# Fitting a minibinder to an FeS cluster biogenesis protein

How do you grip a surface where negative charges sit beside greasy side chains? Covering the grease is favorable, but covering a carboxylate costs it water unless a polar partner steps in. That is the problem on our target, an FeS cluster biogenesis domain-containing protein from Thermoactinomycetaceae, and a 91-residue minibinder takes it on. Every structure here is modeled, and every outcome is a prediction rather than a measurement.

The target: MQVLISKEAEQAIQRKIPQESPAVLRLSATDDGCGCGATVLYEFNWDYPRPEDVQIPFYGFTLVYDPDSEVYFDPRVKIDYDPSRDSFTVHSDGQIYLMNIRL

The starting binder: GEEEVEVKGVKITKRQVGLMKRVTDFLAKGKMSIEKAWKIARNQFGKEVADIVEEKMKAFVKKNGKLSEERELKAFLEFVAEAKKELAAAQ

Co-folded model of the target and the binder:
């Protein structure tokens, strides 16, 4: 999985790094299991590192995902930032995973 | 809304097709266990549909041998459509 972060998003993330350490920036996906056209639940937030995490280094922070989450994302994931809303969008060319998410 | 495709006259979302395509690819690359793959299928299509599809896939593979990823995905989606029709007719 390739993750592309816009310059504006990268800078915003750097300003939002938690004071308490260690912290990693987690992308995750959970399949709810109801079987009725179940919505995949996506999350984008600070978290503690886990041993199985796949790590993608950025300037000043590390983005992680659990290997089990990878299949729920398209191969290229994009993270953008809206300064007027102080919020992020996590998406691919084909779908939006999260919109207006605040860290 | 969510975009759909038709498989044997049954609608399946493009998101579900894309997910099952990635599952097939991950299985072929050894990045996913078969047990995890069927868990995803049950979560997306329901246990009743997925159980029927699993039986159909077993029989299909037994008859035809090892399948390419493309044939495997195609068969899987067609069996989902068949299972949905069979269950709808039983109600």
């Amino acid at each position: 999985m390739q993750v592309l972060i816009s310059k504006e998003a990268e800078q915003a993330i750097q300003r939002k790094i938690p004071q308490e350490s260690p912290a990693v920036l987690r992308l995750s996906a959970t399949d709810d299991g109801c079987g009725c056209g179940a919505t995949v639940l996506y999350e984008f937030n600070w978290d503690y590192p886990r041993p199985e995490d796949v790590q993608i280094p950025f300037y000043g922070f590390t983005l992680v995902y659990d290997p089990d989450s990878e299949v729920y994302f398209d191969p290229r994931v994009k993270i953008d930032y809206d300064p007027s809303r102080d919020s992020f969008t996590v998406h691919s060319d084909g779908q939006i995973y999260l919109m207006n998410i605040r860290l | 809304g969510e975009e759909e495709v038709e498989v044997k006259g049954v609608k399946i979302t493009k998101r579900q097709v894309g997910l099952m395509k990635r599952v097939t690819d991950f299985l072929a690359k050894g990045k996913m266990s078969i047990e995890k793959a069927w868990k995803i299928a049950r979560n997306q299509f329901g246990k009743e549909v997925a159980d029927i599809v699993e039986e159909k896939m077993k029989a299909f593979v037994k008859k035809n041998g090892k399948l390419s990823e493309e044939r495997e995905l195609k068969a899987f989606l067609e069996f989902v459509a068949e299972a949905k029709k069979e269950l709808a007719a039983a109600q």

The site includes the target's helical Asp68, Glu70, Val71 and Tyr72, nearby Asp74, and a glycine-rich loop around Gly35. Each mutant is built from the best design so far and compared with it.

## Arginine in place of Lys36

Lys36, on the binder's second helix, grazes the target's Asp68 and Tyr72. What happens to predicted affinity with arginine here? It falls sharply. The model finds no convincing placement, and the contacts don't explain why so mild a swap costs so much.

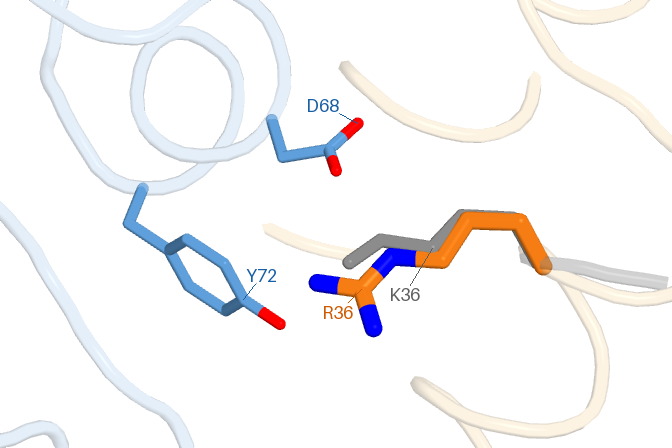
Arginine in place of Lys36, overlaid on the earlier pose near target Asp68 and Tyr72, with the old side chain gray, the new orange and target residues blue. Each close-up shows one of several predicted models, with close polar atoms joined by dashes; some don't hold up in repeat predictions, and the text doesn't count them.

## Tyrosines in place of Phe26 and Ile40

The binder's Phe26 rests against target Glu70 and Val71, its Ile40 against Tyr72. Does the mutant attach better in the model? No, far less well. Its position becomes uncertain, perhaps because the added bulk and hydroxyls disturb nonpolar packing.

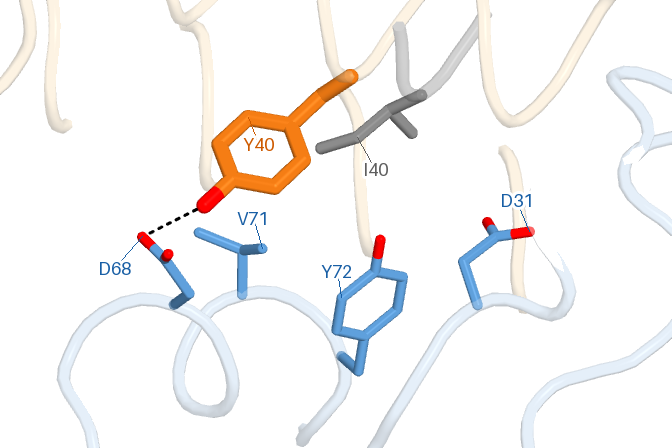
Tyrosine in place of Ile40, with target Asp68, Val71 and Tyr72.

## Lysine in place of Phe26, serine in place of Gly46

Phe26 covers target Glu70 and Val71, while the binder's Gly46 hydrogen-bonds to target Gly35, backbone to backbone. Would one anticipate weaker binding? Yes, weaker binding is predicted. Lys26 forms a salt bridge with Glu70, but binder Lys31 loses its own, so that pairing is probably just traded. Ser46 lacks the backbone bond, and a new bridge from binder Lys36 to target Asp68 doesn't compensate.

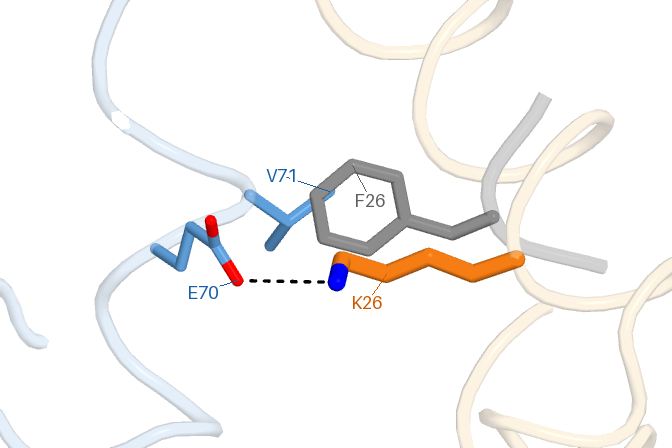
Lysine in place of Phe26, with target Glu70 and Val71.

## Glutamine in place of Arg22, asparagine in place of Gln44

The binder's Arg22 bonds to the backbone of target Val71 and Phe73 and pairs with Asp74; its Gln44 bonds to target Asp31. Would this mutant be a poorer binder? Yes, the model says. Gln22 keeps only the Phe73 bond, the shorter Asn44 misses Asp31, and binder Asn43 releases target Gly35. The thinner polar network is a plausible cause.

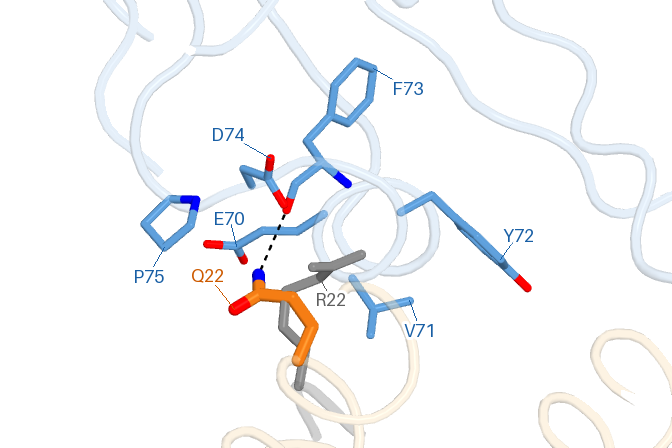
Glutamine in place of Arg22, with target Val71, Phe73 and Asp74.

## Aspartate in place of Asn43, leucine in place of Phe45

The binder's Asn43 lies against target Asp31 and Gly33 and bonds to Gly35, which its Phe45 brushes. Gain, loss or no real change? A predicted loss. Asp43 puts a negative charge beside Asp31, suggesting repulsion, though Leu45, which makes no lasting contact, may also contribute.

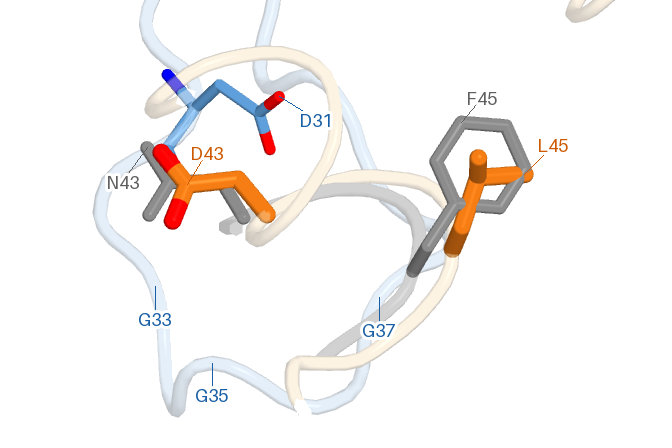
Aspartate in place of Asn43 and leucine in place of Phe45, with target Asp31, Gly33 and Gly35.

## Lysine in place of Leu19, methionine in place of Phe26

On the binder's first helix, Leu19 covers target Val71 and Tyr72, and Phe26 covers Glu70 and Val71. Are these mutations likely to harm binding? Yes, the predicted harm is severe, and no reliable complex emerges. A charge against the greasy patch could be costly, as could losing the ring.

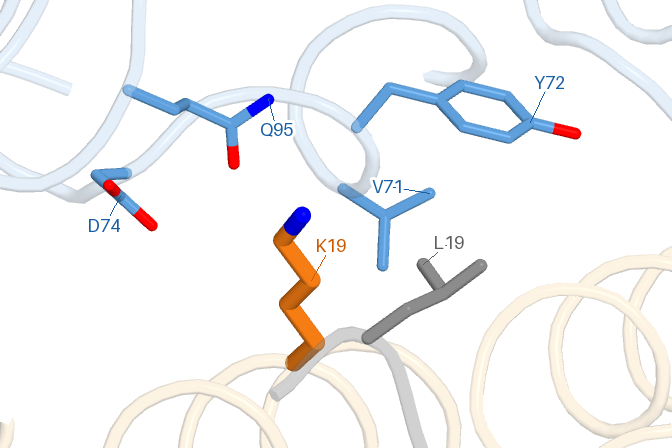
Lysine in place of Leu19, with target Val71 and Tyr72.

## Methionine in place of Arg15, isoleucine in place of Gln16

The binder's Arg15 and Gln16 only skim target Gln95 and Gly37, respectively. How does predicted affinity respond? It holds steady. Met15 settles against Gln95 and Ile16 makes no regular contact, so apparently little is given up or added. The starting design remains the best so far.

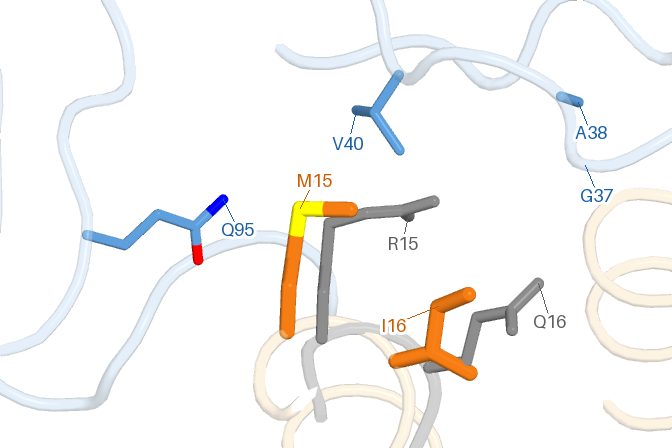
Methionine in place of Arg15 and isoleucine in place of Gln16, with target Gly37 and Gln95.

## Asparagine in place of Arg22, arginine in place of Lys36

Arg22 holds target Val71, Phe73 and Asp74, while Lys36 grazes Asp68 and Tyr72. Is this mutant predicted to attach better? Yes, and both mutations are carried forward.

Asn22 gives up the salt bridge but keeps both backbone bonds. Arg36 engages Asp68 through a salt bridge, a backbone bond and packing. Since Arg36 alone fared badly, its value seems to depend on position 22; Asn22 is not tested alone.

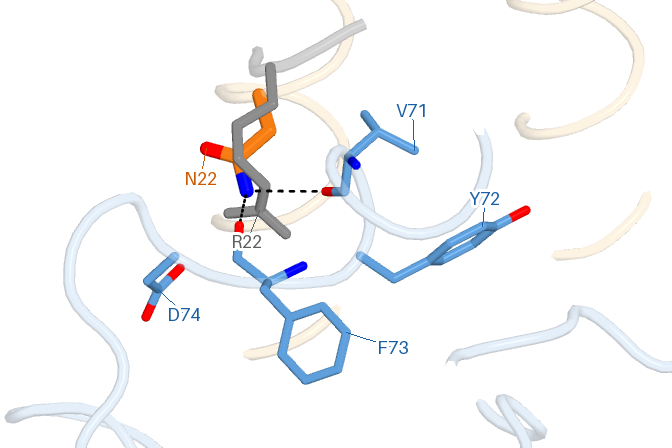
Asparagine in place of Arg22, with target Val71, Phe73 and Asp74.

## Leucine in place of Gln16, proline in place of Gly46

The binder's Gln16 brushes target Gly37 and Ala38, and its Gly46 bonds to Gly35. Should we expect weaker binding? Yes, that is the prediction. Leu16 makes no lasting contact and Pro46 loses the bond. Proline has no backbone NH and restricts loop shape, making it the likelier culprit.

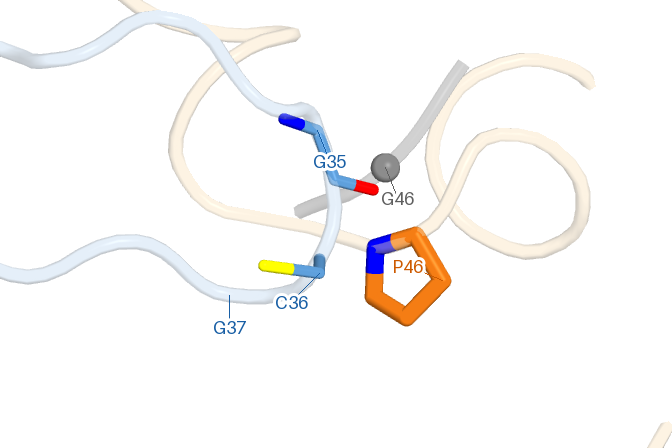
Proline in place of Gly46, with target Gly35, Cys36 and Gly37.

## Isoleucine in place of Phe45

The binder's Phe45 hardly reaches target Gly35. Would isoleucine make for a poorer binder? No, it is predicted to be about as good. Ile45 stays clear of the target, suggesting that the ring's contact matters little. The mutation is not kept.

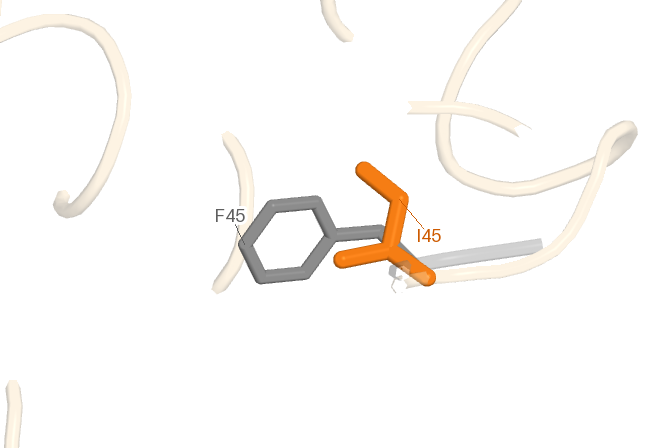
Isoleucine in place of Phe45, with no target residue near enough to draw.

## Glutamate in place of Arg15

The binder's Arg15 now bonds to the backbone of target Ile96. Say we reverse its charge: gain, loss or neither? No real change is predicted. Glu15 leans on target Gln95, and binder Asn22 gains a bond to target Asp74. Charge seems unimportant at position 15, and arginine stays.

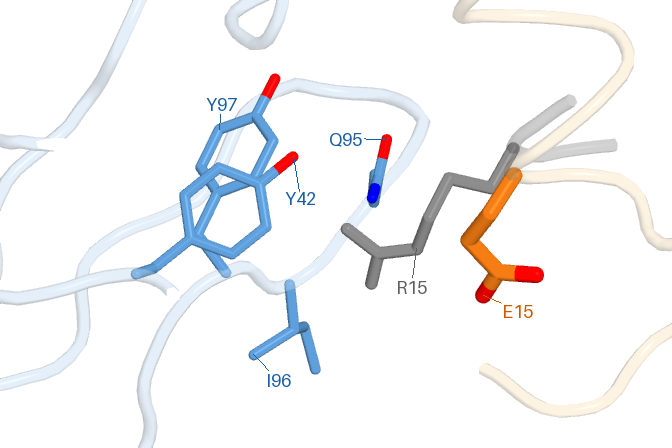
Glutamate in place of Arg15, with target Gln95 and Ile96.

## Asparagine in place of Gly18, alanine in place of Ile34

Neither of these binder residues has a lasting contact with the target. Is changing them likely to be harmful? No, the model finds it beneficial, and this becomes the best design so far. Asn18 hydrogen-bonds to target Asp74, while Ala34 makes no contact. The new bond is the visible explanation, but an indirect effect of Ala34 is possible.

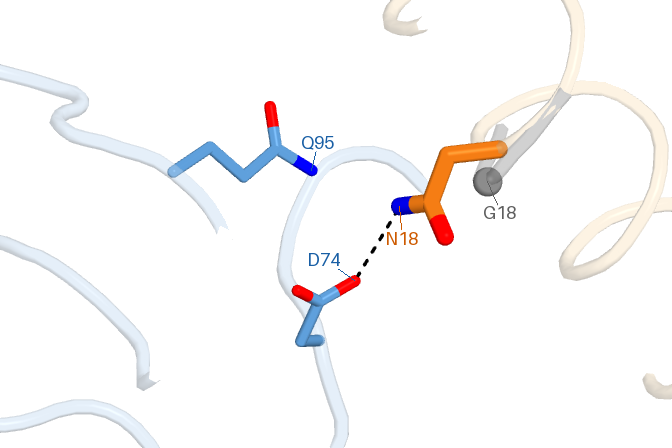
Asparagine in place of Gly18, with target Asp74 and Gln95.

## Methionine in place of Phe26, lysine in place of Arg36

Phe26 lies against target Glu70 and Val71, and Arg36 holds Asp68. What happens to computed affinity? It falls. Met26 touches only Val71, and Lys36 keeps the salt bridge without the backbone bond or packing. Either reduction could be responsible.

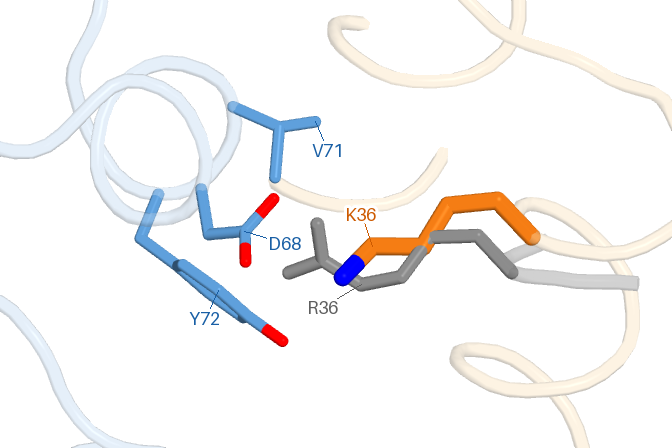
Lysine in place of Arg36, with target Asp68, Val71 and Tyr72.

## Arginine in place of Phe45

Phe45 still only brushes target Gly35. Does arginine help the modeled binder attach? No, it attaches far less well. Arg45 skims Gly35 and Gly37, while binder Asn18 and Asn43 lose their bonds to target Asp74 and Gly35. Given that isoleucine was tolerated, the binder may need a nonpolar residue here to hold its own shape.

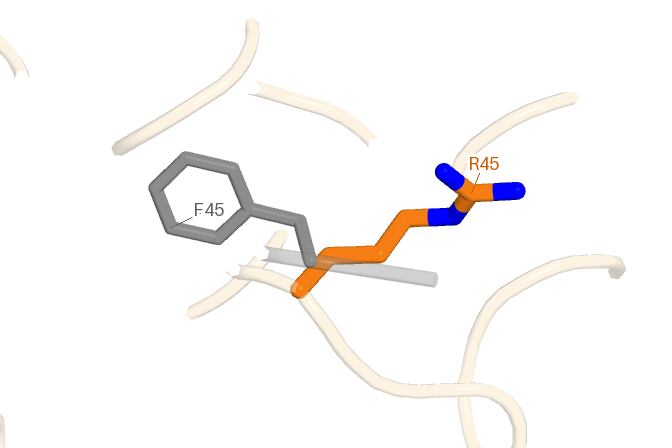
Arginine in place of Phe45, with no target residue close enough to show.

## Tyrosine in place of Arg15

Here Arg15 bonds to target Gln95 and the backbone of Ile96. Would one anticipate weaker binding with tyrosine? No, stronger binding is predicted, and the mutation is kept. Tyr15 nestles against target Val40, Tyr42 and Gln95 and hydrogen-bonds to Tyr42. Its broad ring and hydroxyl probably exploit a surface that methionine and glutamate left unused.

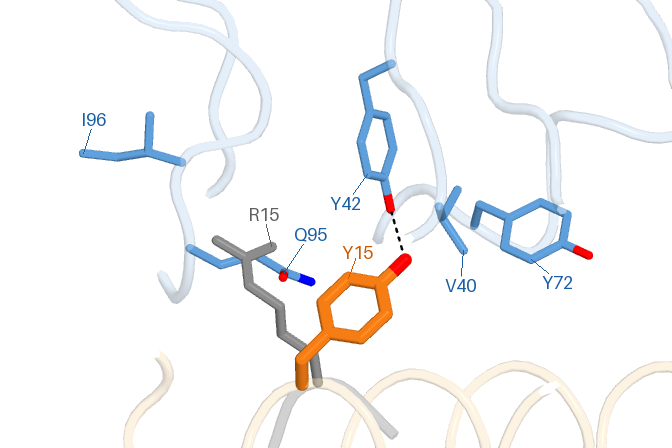
Tyrosine in place of Arg15, with target Val40, Tyr42 and Gln95.

## Phenylalanine in place of Asn22, lysine in place of Ile40

The binder's Asn22 bonds to target Val71, Phe73 and Asp74, and its Ile40 touches Tyr72. Would the binder become poorer? Yes, much poorer in the model. It shifts to another pose, with Phe22 against target Ser21, Ala23, Asp47 and Tyr48, and Lys40 paired with Asp47. Removing hydrogen bonds while charging a nonpolar contact probably undermines the original fit.

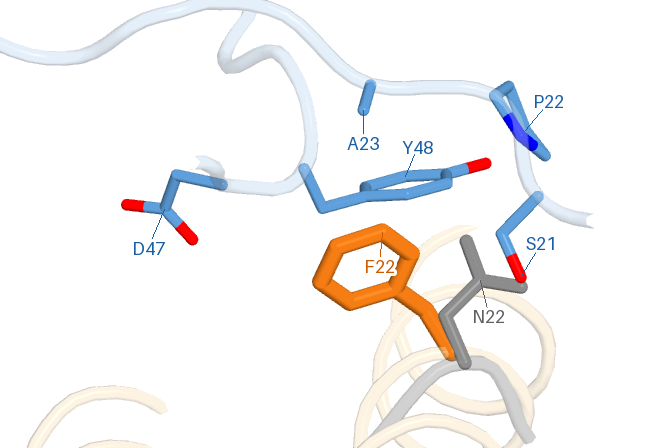
Phenylalanine in place of Asn22, the old binder overlaid on the new pose, with target Ser21, Ala23, Asp47 and Tyr48.

## Tyrosines in place of Phe26 and Lys31

Phe26 covers target Glu70 and Val71, and the binder's Lys31 forms a salt bridge with Glu70. Gain, loss or no real change? The model predicts a loss. Tyr26 keeps the ring's contacts, but Tyr31 leaves the target, so the missing bridge is the likelier cause.

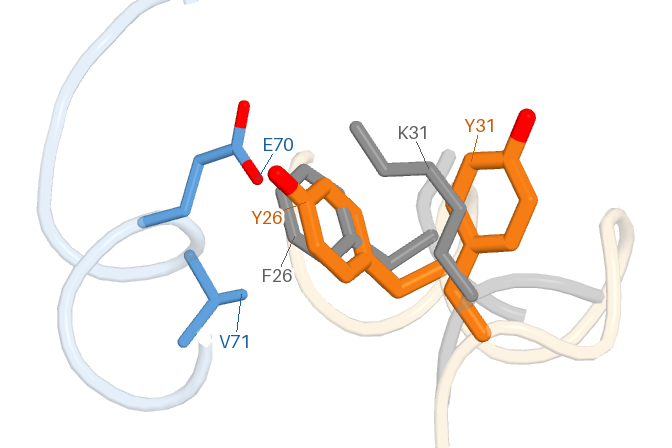
Tyrosines in place of Phe26 and Lys31, with target Glu70 and Val71.

## What the target wants

The best design overall carries Tyr15, Asn18, Asn22, Ala34 and Arg36. Its interface is modeled with confidence, and it is predicted to bind far better than the start.

Its sequence: GEEEVEVKGVKITKYQVNLMKNVTDFLAKGKMSAERAWKIARNQFGKEVADIVEEKMKAFVKKNGKLSEERELKAFLEFVAEAKKELAAAQ

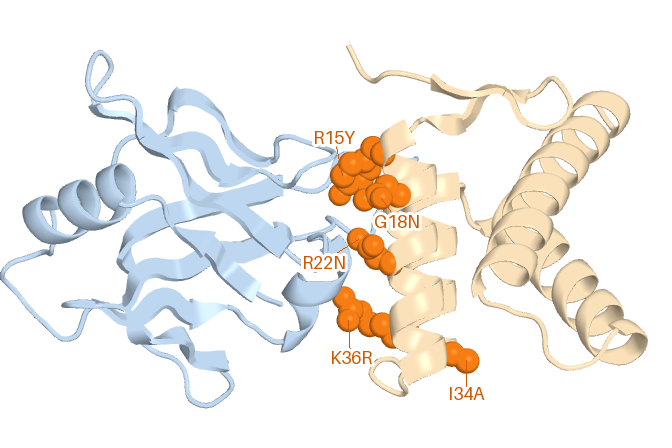
The final complex, target pale blue and binder pale orange, with side chains that differ from the start as orange spheres.

The predictions favor nonpolar cover for target Val71 and Tyr72, supplied by binder Leu19, Phe26, Met32 and Ile40, plus a tyrosine at binder position 15 against target Val40 and Tyr42. They also favor polar partners for the target's acids: binder Lys31 for Glu70, Asn18 and Asn22 for Asp74, Gln44 for Asp31, and Arg36, provided Asn22 accompanies it, for Asp68. Binder Asn22 and Asn43 also bond to exposed target backbone.

They disfavor arginine at binder position 45 and, with less certainty because these mutations came in pairs, lysine at 19 or 40, aspartate at 43, a ring at 22, and replacing Phe26, Lys31 or Gly46.